Researcher: The target is a DUF86 domain-containing protein from Alphaproteobacteria: MPPEKDERAALVDMLEFVHEIRSFVQGRSRQDLDTDRALLRALERMLELVGECARRVSEGTRRAYPSIPWRAMIGMRNIIAHEYGRVDLDLVWRTAQREMPPVAEALELVVASLTPPQ

The starting nanobody, numbered sequentially along its chain, is: AVQLQASGGGFVQPGGSLRLSCAASGFDISFHIMGWFRQAPGKEREFVSSIGSSGTVTNYADSVKGRFTISRDNSKNTVYLQMNSLRAEDTATYYCAKLPGYSGGRFYYYWGQGTQVTVSS

The two are predicted to dock like this:
């Protein structure tokens, strides 16, 4: 388990993965998941990584930013692969296309509150 | 390779205005927080302003609030800083940055080349 100070890294990484998800679905459609296996695998992995980052964020920070759906994100791995070996493509697409943009805006607020670099 | 090219600096009298531009290449600014920093001679680089990926979240240093406006045009991969009511204390080299990364307990930025702004009578 990373130390509490590493939650800043988790928040920045989480935002980076969310931005990557948004970049990957730009100009694409749900139907692309039926034929582009590389796109599907990339989205699955990035969504799992978002969940891993969210799990490392402290309870205090989660309560400070309740607009982010922390429980849903932490549980992302279980939601995506709810059956053995099967992936719900509609859920993957909806999560990536509809739910990630508002998460990005909320995370940008969090990251903007972090200490500026030297 | 990420490149950020700041431009639009120059000499201006107090009370004047300048508009800085930052053209990005090697990445799509649409998916990043972008910002402006400045550094006067003999001083540390300081935060000026930042803008979120959609443009709806903006932040300003207290010293520039109400005078400076950050904006972005994602279709041109460009960020802007409109500077009004300029003062001598605004004299600095202005840098565009892609915000932020975190490594080794420190935040880091990708910095562009700076543009000089000189406010003098």
């Amino acid at each position: 388990m990373p130390p509490e100070k590493d939650e800043r890294a988790a928040l920045v990484d989480m935002l980076e993965f969310v931005h990557e998800i948004r970049s990957f679905v730009q100009g694409r459609s749900r139907q692309d998941l039926d034929t582009d296996r590389a796109l599907l695998r990339a989205l699955e992995r990035m969504l799992e990584l978002v969940g891993e980052c969210a799990r490392r964020v402290s309870e205090g920070t989660r309560r400070a930013y309740p607009s982010i759906p922390w429980r849903a994100m932490i549980g992302m791995r279980n939601i995506i692969a709810h059956e053995y070996g099967r992936v719900d493509l509609d859920l993957v697409w909806r999560t990536a296309q509809r739910e990630m943009p508002p998460v990005a805006e909320a995370l940008e607020l969090v990251v903007a509150s972090l200490t500026p670099p030297q | 390779a990420v490149q950020l090219q700041a431009s639009g600096g120059g000499f201006v009298q107090p009370g004047g205005s300048l508009r800085l531009s930052c053209a990005a290449s090697g990445f799509d600014i649409s998916f990043h927080i972008m910002g402006w920093f400045r550094q006067a001679p003999g001083k540390e680089r300081e935060f000026v302003s930042s803008i979120g990926s959609s443009g709806t979240v903006t932040n300003y240093a207290d010293s520039v609030k109400g005078r400076f406006t950050i904006s972005r045009d994602n279709s041109k991969n460009t960020v802007y800083l409109q500077m009004n009511s300029l003062r001598a204390e605004d004299t600095a080299t202005y840098y565009c940055a892609k915000l932020p990364g975190y490594s080794g307990g420190r935040f880091y930025y990708y910095w562009g080349q700076g543009t000089q702004v000189t406010v003098s009578s």

Modeller: All structures and outcomes here are computed predictions, untested by experiment.

Researcher: Do the binder replacements Thr56Ser and Tyr109Phe weaken binding?

Modeller: Yes, they are predicted to. In the starting design, our parent, CDR2's Thr56 hydrogen-bonds to target Glu105, and CDR3's Tyr109 grazes target Pro116. Only a methyl and a hydroxyl disappear, yet the candidate cannot be placed reliably, which these contacts hardly explain.

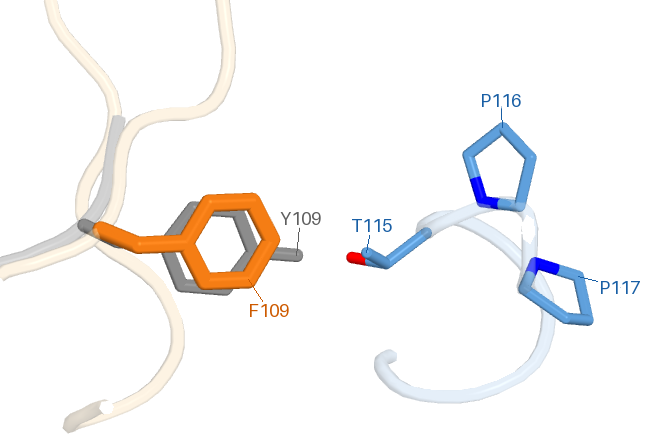
Tyr109Phe near target Thr115, Pro116 and Pro117, with the old side chain gray, the new one orange and target residues blue. Only one of the repeated predictions is pictured each time, with dashes for its possible hydrogen bonds; the description keeps to bonds found in a majority of the models.

Researcher: Do Phe31Tyr and Gly52His bring about stronger binding than the parent's?

Modeller: No, predicted binding weakens. Phe31 in CDR1 lies against target His19, Arg22, Ser23 and Gln26, while Gly52 in CDR2 just reaches target Glu108. The candidate has no dependable pose; histidine may need room that glycine does not.

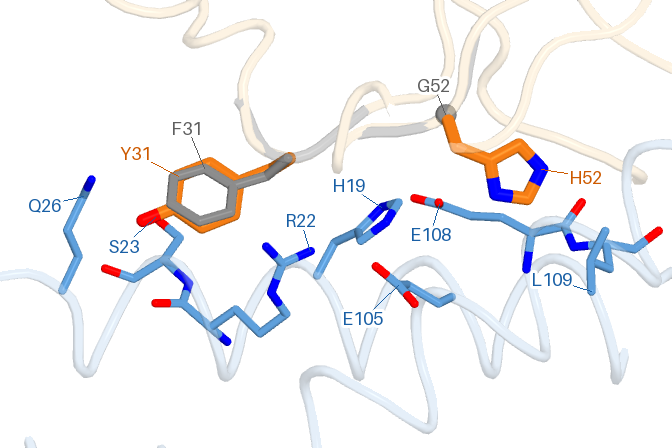
Phe31Tyr and Gly52His, overlaid on the parent's pose, near target His19, Arg22 and Glu108.

Researcher: Is Ile33Trp with Thr56Asn an upgrade or a downgrade?

Modeller: A predicted downgrade. CDR1's Ile33 nestles against target Leu15, Glu108 and Val111, where tryptophan may be too bulky, and asparagine may not reproduce Thr56's bond to target Glu105. The new contacts are too uncertain to tell.

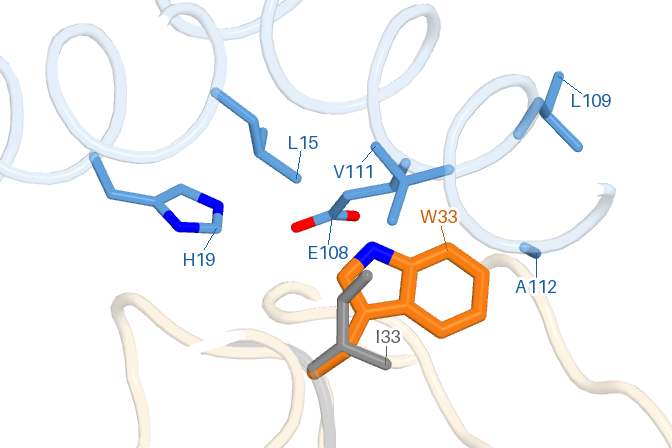
Ile33Trp, overlaid on the parent's pose, near target Leu15, Glu108 and Val111.

Researcher: Would Ser53Asp with Tyr109Phe bind more weakly than the parent, or more strongly?

Modeller: More weakly, the prediction says. CDR2's Ser53 hydrogen-bonds to target Arg22 and Glu108, and an aspartate could repel that glutamate. However, no clear binding mode emerges, and Tyr109Phe also appears in an earlier losing pair, so either replacement could be responsible.

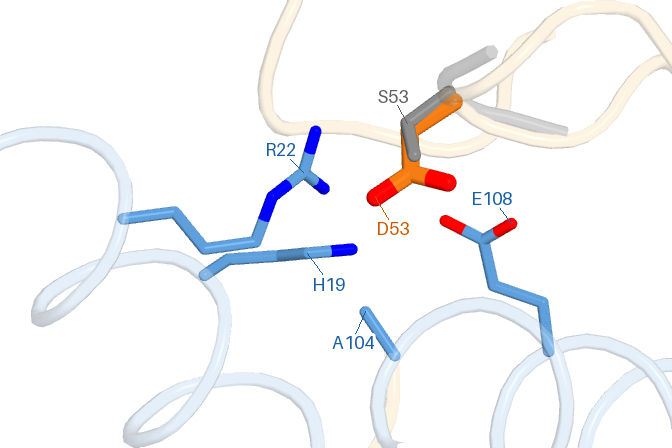
Ser53Asp, overlaid on the parent's pose, near target Arg22 and Glu108.

Researcher: Up, down or flat: how do Tyr102Leu and Tyr109Val affect binding?

Modeller: Down, as modelled. CDR3's Tyr102 covers target Arg8, Ala9 and Val12 along a helix, while Tyr109 makes little contact. Leucine may cover that surface less well than a broad ring, though the candidate's placement is unresolved.

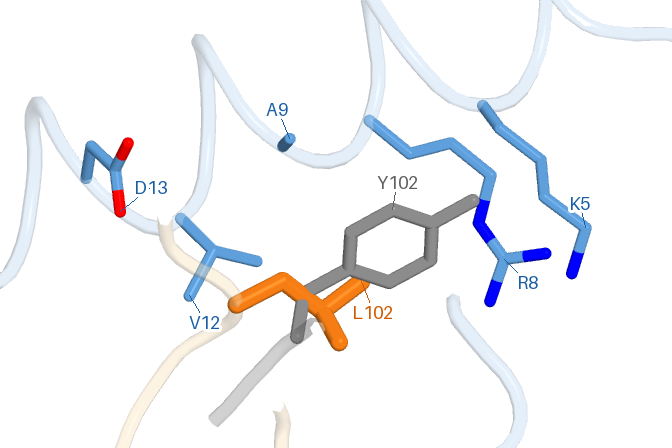
Tyr102Leu near target Arg8, Ala9 and Val12.

Researcher: Is Phe31Val with Phe107Pro better, worse or the same as the parent?

Modeller: Worse, by prediction. It removes both the CDR1 ring beside target Arg22 and the CDR3 ring against target Leu114, Thr115 and Pro117. No convincing complex results, perhaps because packing surface shrinks or proline distorts the loop.

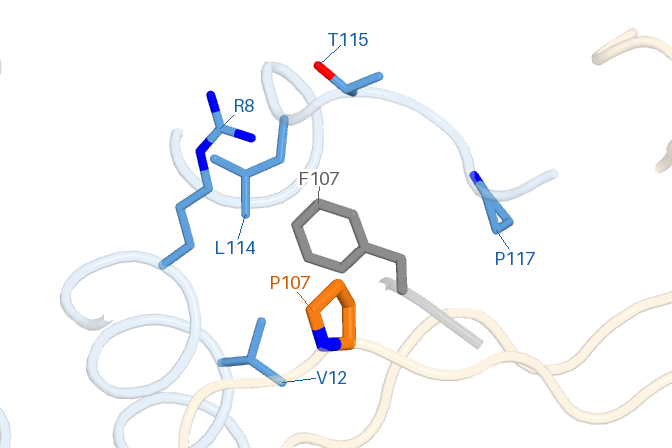
Phe107Pro, overlaid on the parent's pose, near target Leu114, Thr115 and Pro117.

Researcher: Do Ser54Tyr and Arg106Lys weaken binding?

Modeller: No, they greatly strengthen predicted binding, and this candidate becomes the parent. In CDR2, Ser54's hydrogen bond to target Glu105 gives way to a tyrosine that hydrogen-bonds to target Arg22 and rests against Arg22, Pro101 and Glu105. Binder Ile33 loses its contact with target Val111.

Neither arginine nor lysine at CDR3 position 106 touches the target steadily. Tyrosine, bridging helices with its ring and hydroxyl, therefore seems the likelier cause, but it is not tested alone.

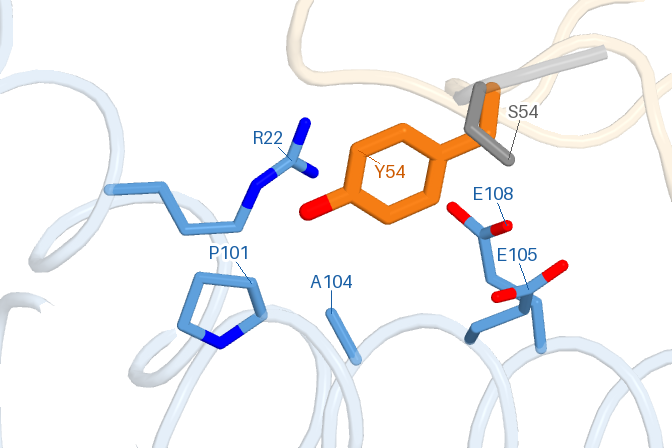
Ser54Tyr near target Arg22, Pro101 and Glu105.

Researcher: Do Ser53Leu and Thr56Pro give stronger binding than this new parent's?

Modeller: No, computed binding weakens sharply. Both replacements remove CDR2 hydroxyls, from residues that hydrogen-bond to target Arg22, Glu108 and Glu105. Nonpolar side chains probably suit this charged patch poorly, and the candidate finds no trustworthy position.

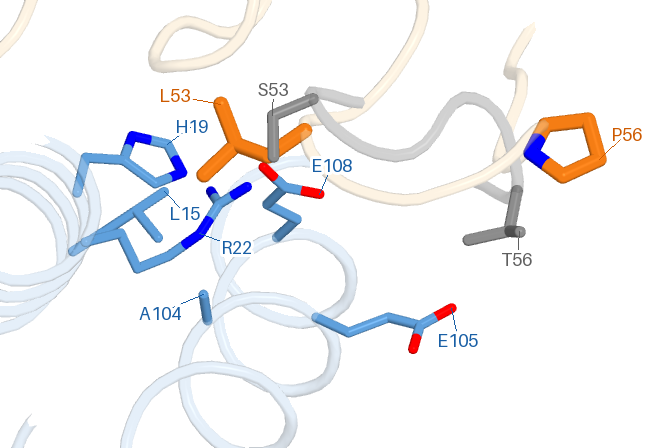
Ser53Leu and Thr56Pro, overlaid on the parent's pose, near target Arg22, Glu105 and Glu108.

Researcher: For binding, is His32Tyr with Phe107Trp an upgrade or a downgrade?

Modeller: A downgrade, as predicted by the model. CDR1 position 32 only brushes target His19 with either side chain. In this parent, Phe107 contacts target Val12, Leu114, Thr115 and Pro116; tryptophan keeps Val12 but exchanges the rest for Pro117. Binder Pro100 also loses target Val111, suggesting that the larger ring seats CDR3 differently.

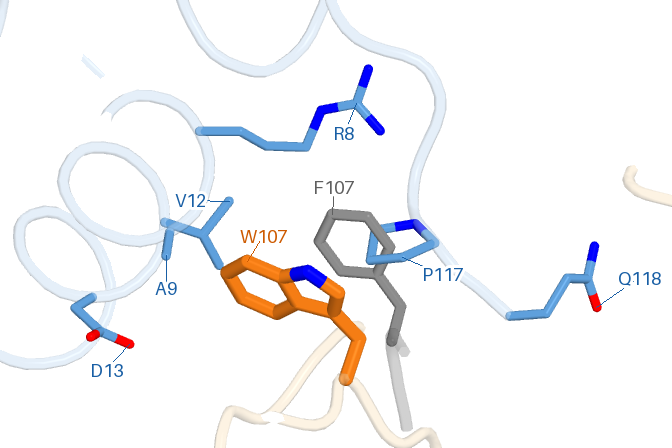
Phe107Trp near target Val12 and Pro117, with the parent overlaid on the new pose.

Researcher: Would Ile33Ser with Tyr102Thr make binding weaker or stronger?

Modeller: Weaker is the expectation. Ser33 hydrogen-bonds to target Glu108, which isoleucine rests against. Tyr102 spans target Lys5, Arg8, Ala9 and Val12, whereas threonine meets Val12, Leu15 and Glu16.

The pose shifts, adding backbone hydrogen bonds to target Arg22 and Glu105 and packing at His19, but losing packing at Gln26, Leu109 and Val111. The extra hydrogen bonds apparently do not compensate.

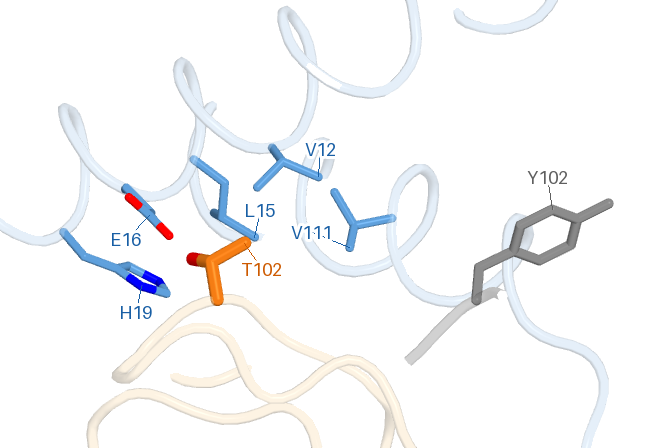
Tyr102Thr near target Val12, Leu15 and Glu16, with the parent overlaid on the new pose.

Researcher: Do Tyr54Val and Phe107Leu send binding up or down, or leave it flat?

Modeller: Down, in the prediction. Val54 still touches target Glu105 but loses Pro101 and Arg22, including the hydrogen bond. Leu107 retains only target Leu114 from phenylalanine's patch. Both smaller side chains seem to lack the reach of the rings.

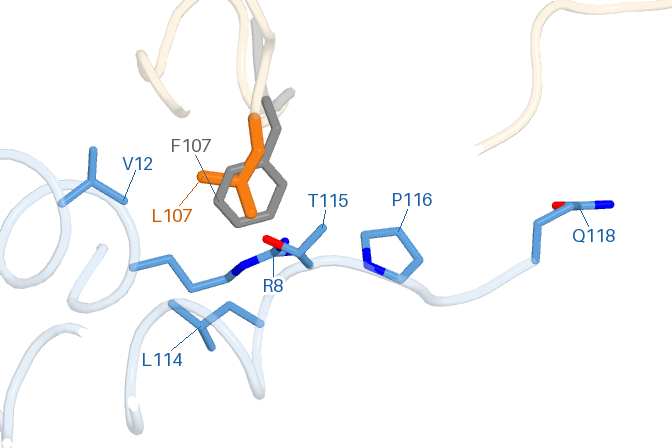
Phe107Leu near target Val12, Leu114, Thr115 and Pro116.

Researcher: Is Gly52Ala with Tyr102Pro better, worse or the same for binding?

Modeller: Far worse, as computed. Alanine adds bulk near target Glu108, while proline removes the ring lying along the target helix from Lys5 to Val12 and constrains the backbone. Either could matter, and there is no reliable pose to inspect.

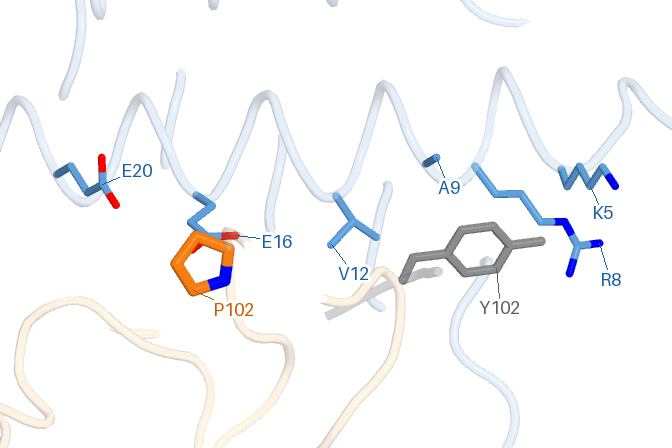
Tyr102Pro, overlaid on the parent's pose, near target Lys5, Arg8, Ala9 and Val12.

Researcher: Do Tyr54Val and Tyr109Thr weaken binding?

Modeller: Yes, predicted binding falls steeply, leaving the placement uncertain. Valine again removes the group that bonds to target Arg22. Tyr109, marginal at the start, lies against target Thr115 and Gln118 in this parent and hydrogen-bonds to the Pro116 backbone. Threonine is probably too short to do likewise.

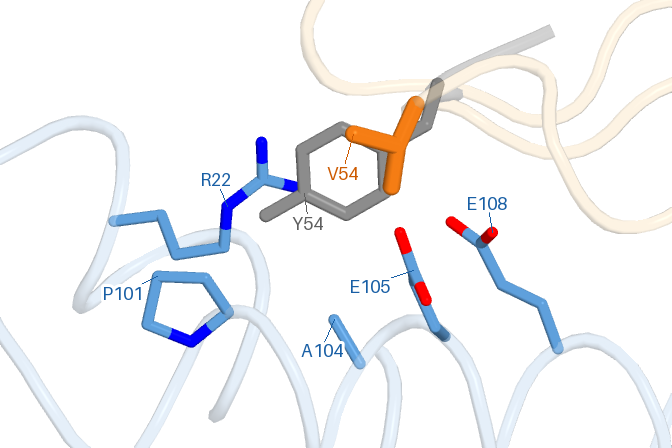
Tyr54Val near target Arg22, Pro101 and Glu105.

Researcher: Do Val57Lys and Tyr102Pro produce stronger binding than the parent's?

Modeller: No, modelled binding is much weaker, with no settled arrangement. CDR2's Val57 meets target Leu109, a nonpolar partner that may not suit lysine. Both candidates carrying Tyr102Pro fare very badly, which implicates that replacement without isolating it.

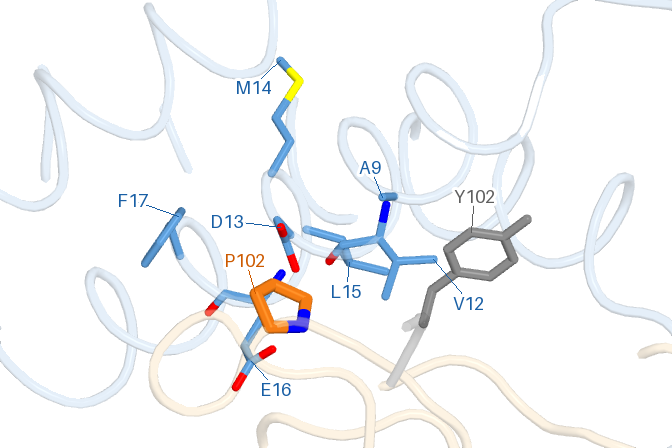
Tyr102Pro, overlaid on the parent's pose, near target Ala9, Val12 and Glu16.

Researcher: Is the candidate with Phe31Tyr and Tyr109Ile an upgrade or a downgrade?

Modeller: An expected downgrade. Tyr31 keeps its backbone hydrogen bond to target His19 and its contacts with Arg22 and Ser23, but trades packing at Gln26 for His19. Ile109 merely skims target Pro116 and Gln118, without tyrosine's hydrogen bond or Thr115 contact. That looks like the larger loss, though both may contribute.

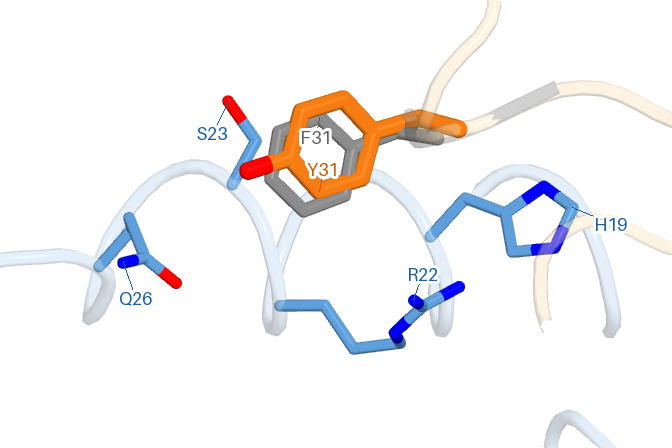
Phe31Tyr near target His19, Arg22, Ser23 and Gln26.

Researcher: Would Phe31Gln with Gly52His bind more weakly or more strongly?

Modeller: Much more weakly, according to the prediction. Flexible, polar glutamine replaces the ring against target Arg22, Ser23 and Gln26, and histidine may crowd target Glu108. Like the other candidates that enlarge binder Gly52, this one cannot be positioned with confidence.

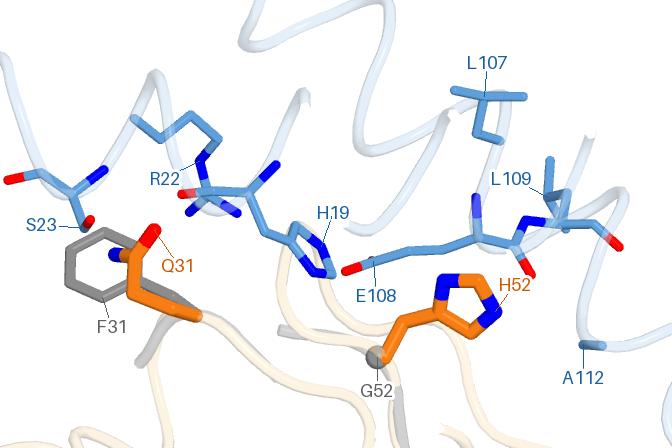
Phe31Gln and Gly52His, overlaid on the parent's pose, near target His19, Arg22 and Glu108.

Researcher: Up, down or flat for Tyr54His with Phe107Ile?

Modeller: Far down, as modelled. Histidine is aromatic but may not reach target Arg22 as tyrosine does, and isoleucine may fit poorly between target Val12 and Leu114. Without a credible pose, both explanations remain tentative.

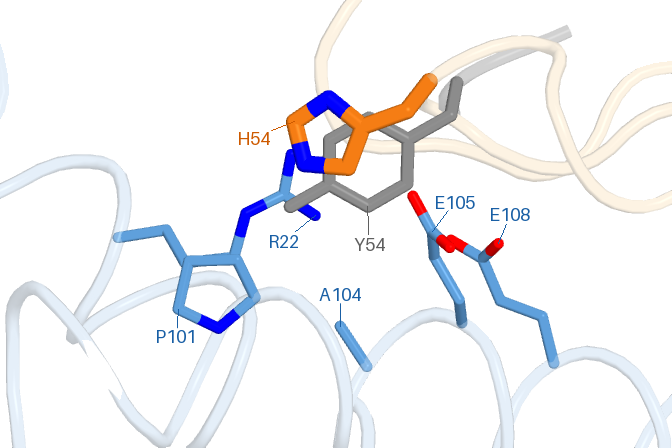
Tyr54His near target Arg22, Pro101 and Glu105.

Researcher: Is Pro100Thr with Tyr108Asn better, worse or the same as the parent?

Modeller: Far better in predicted binding, so both CDR3 replacements are kept. Pro100 touches target Val111, whereas Thr100 has no persistent target contact, and binder position 108 has none before or after.

The gains lie elsewhere: binder Ser30's backbone hydrogen-bonds to target Arg22, binder Ile33 regains target Val111, and framework Phe47 meets target Thr115. The loop may relax and let the nanobody seat better, but the replaced residues' own contacts do not explain the result, and neither can take sole credit.

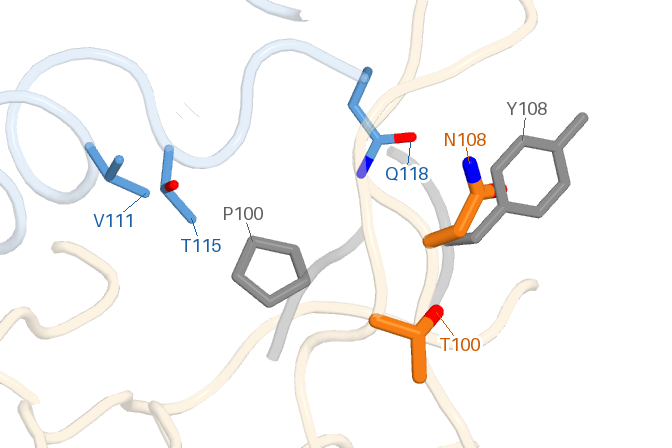
Pro100Thr and Tyr108Asn near target Val111, Thr115 and Gln118.

Researcher: Which design is best overall?

Modeller: The one carrying Ser54Tyr, Pro100Thr, Arg106Lys and Tyr108Asn. It is predicted to bind far better than the start, with a confidently modelled interface: AVQLQASGGGFVQPGGSLRLSCAASGFDISFHIMGWFRQAPGKEREFVSSIGSYGTVTNYADSVKGRFTISRDNSKNTVYLQMNSLRAEDTATYYCAKLTGYSGGKFNYYWGQGTQVTVSS

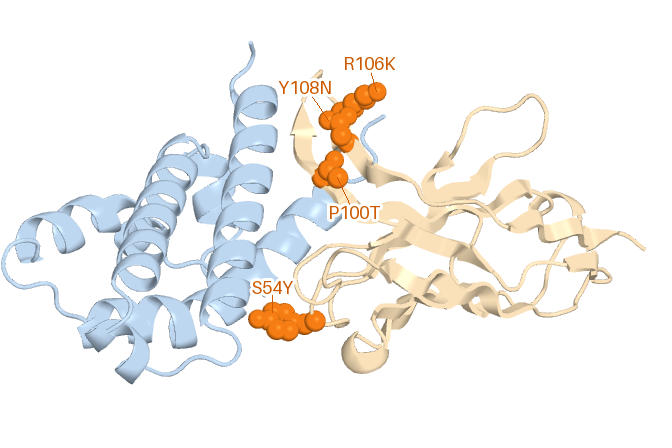
The whole final complex, with the target pale blue, the binder pale orange and side chains that differ from the start as orange spheres.

Researcher: What does this target want from a binder?

Modeller: The predictions favor hydroxyl-bearing CDR2 residues facing the target's charged Arg22, Glu105 and Glu108: small ones at Ser53 and Thr56, and a long aromatic one at Tyr54. They also favor rings on the neighboring surfaces, with binder Phe31 against target Arg22, Ser23 and Gln26, binder Tyr102 along target Arg8, Ala9 and Val12, and binder Phe107 between target Val12 and Leu114.

Compact nonpolar side chains at binder Ile33 and Val57 cover target Leu15, Val111 and Leu109. Binder Phe47 adds packing at target Thr115, and binder Asn59 hydrogen-bonds to the target backbone at Ala112 and Thr115. In CDR3, the predictions favor keeping Tyr109 and pairing Thr100 with Asn108, although that pair makes no steady contact.

They disfavor shrinking the contacting rings, enlarging Gly52 or Phe107, putting an acidic or nonpolar residue at Ser53, and introducing proline at contact positions. Because every candidate changes two residues, these preferences for single positions remain inferences.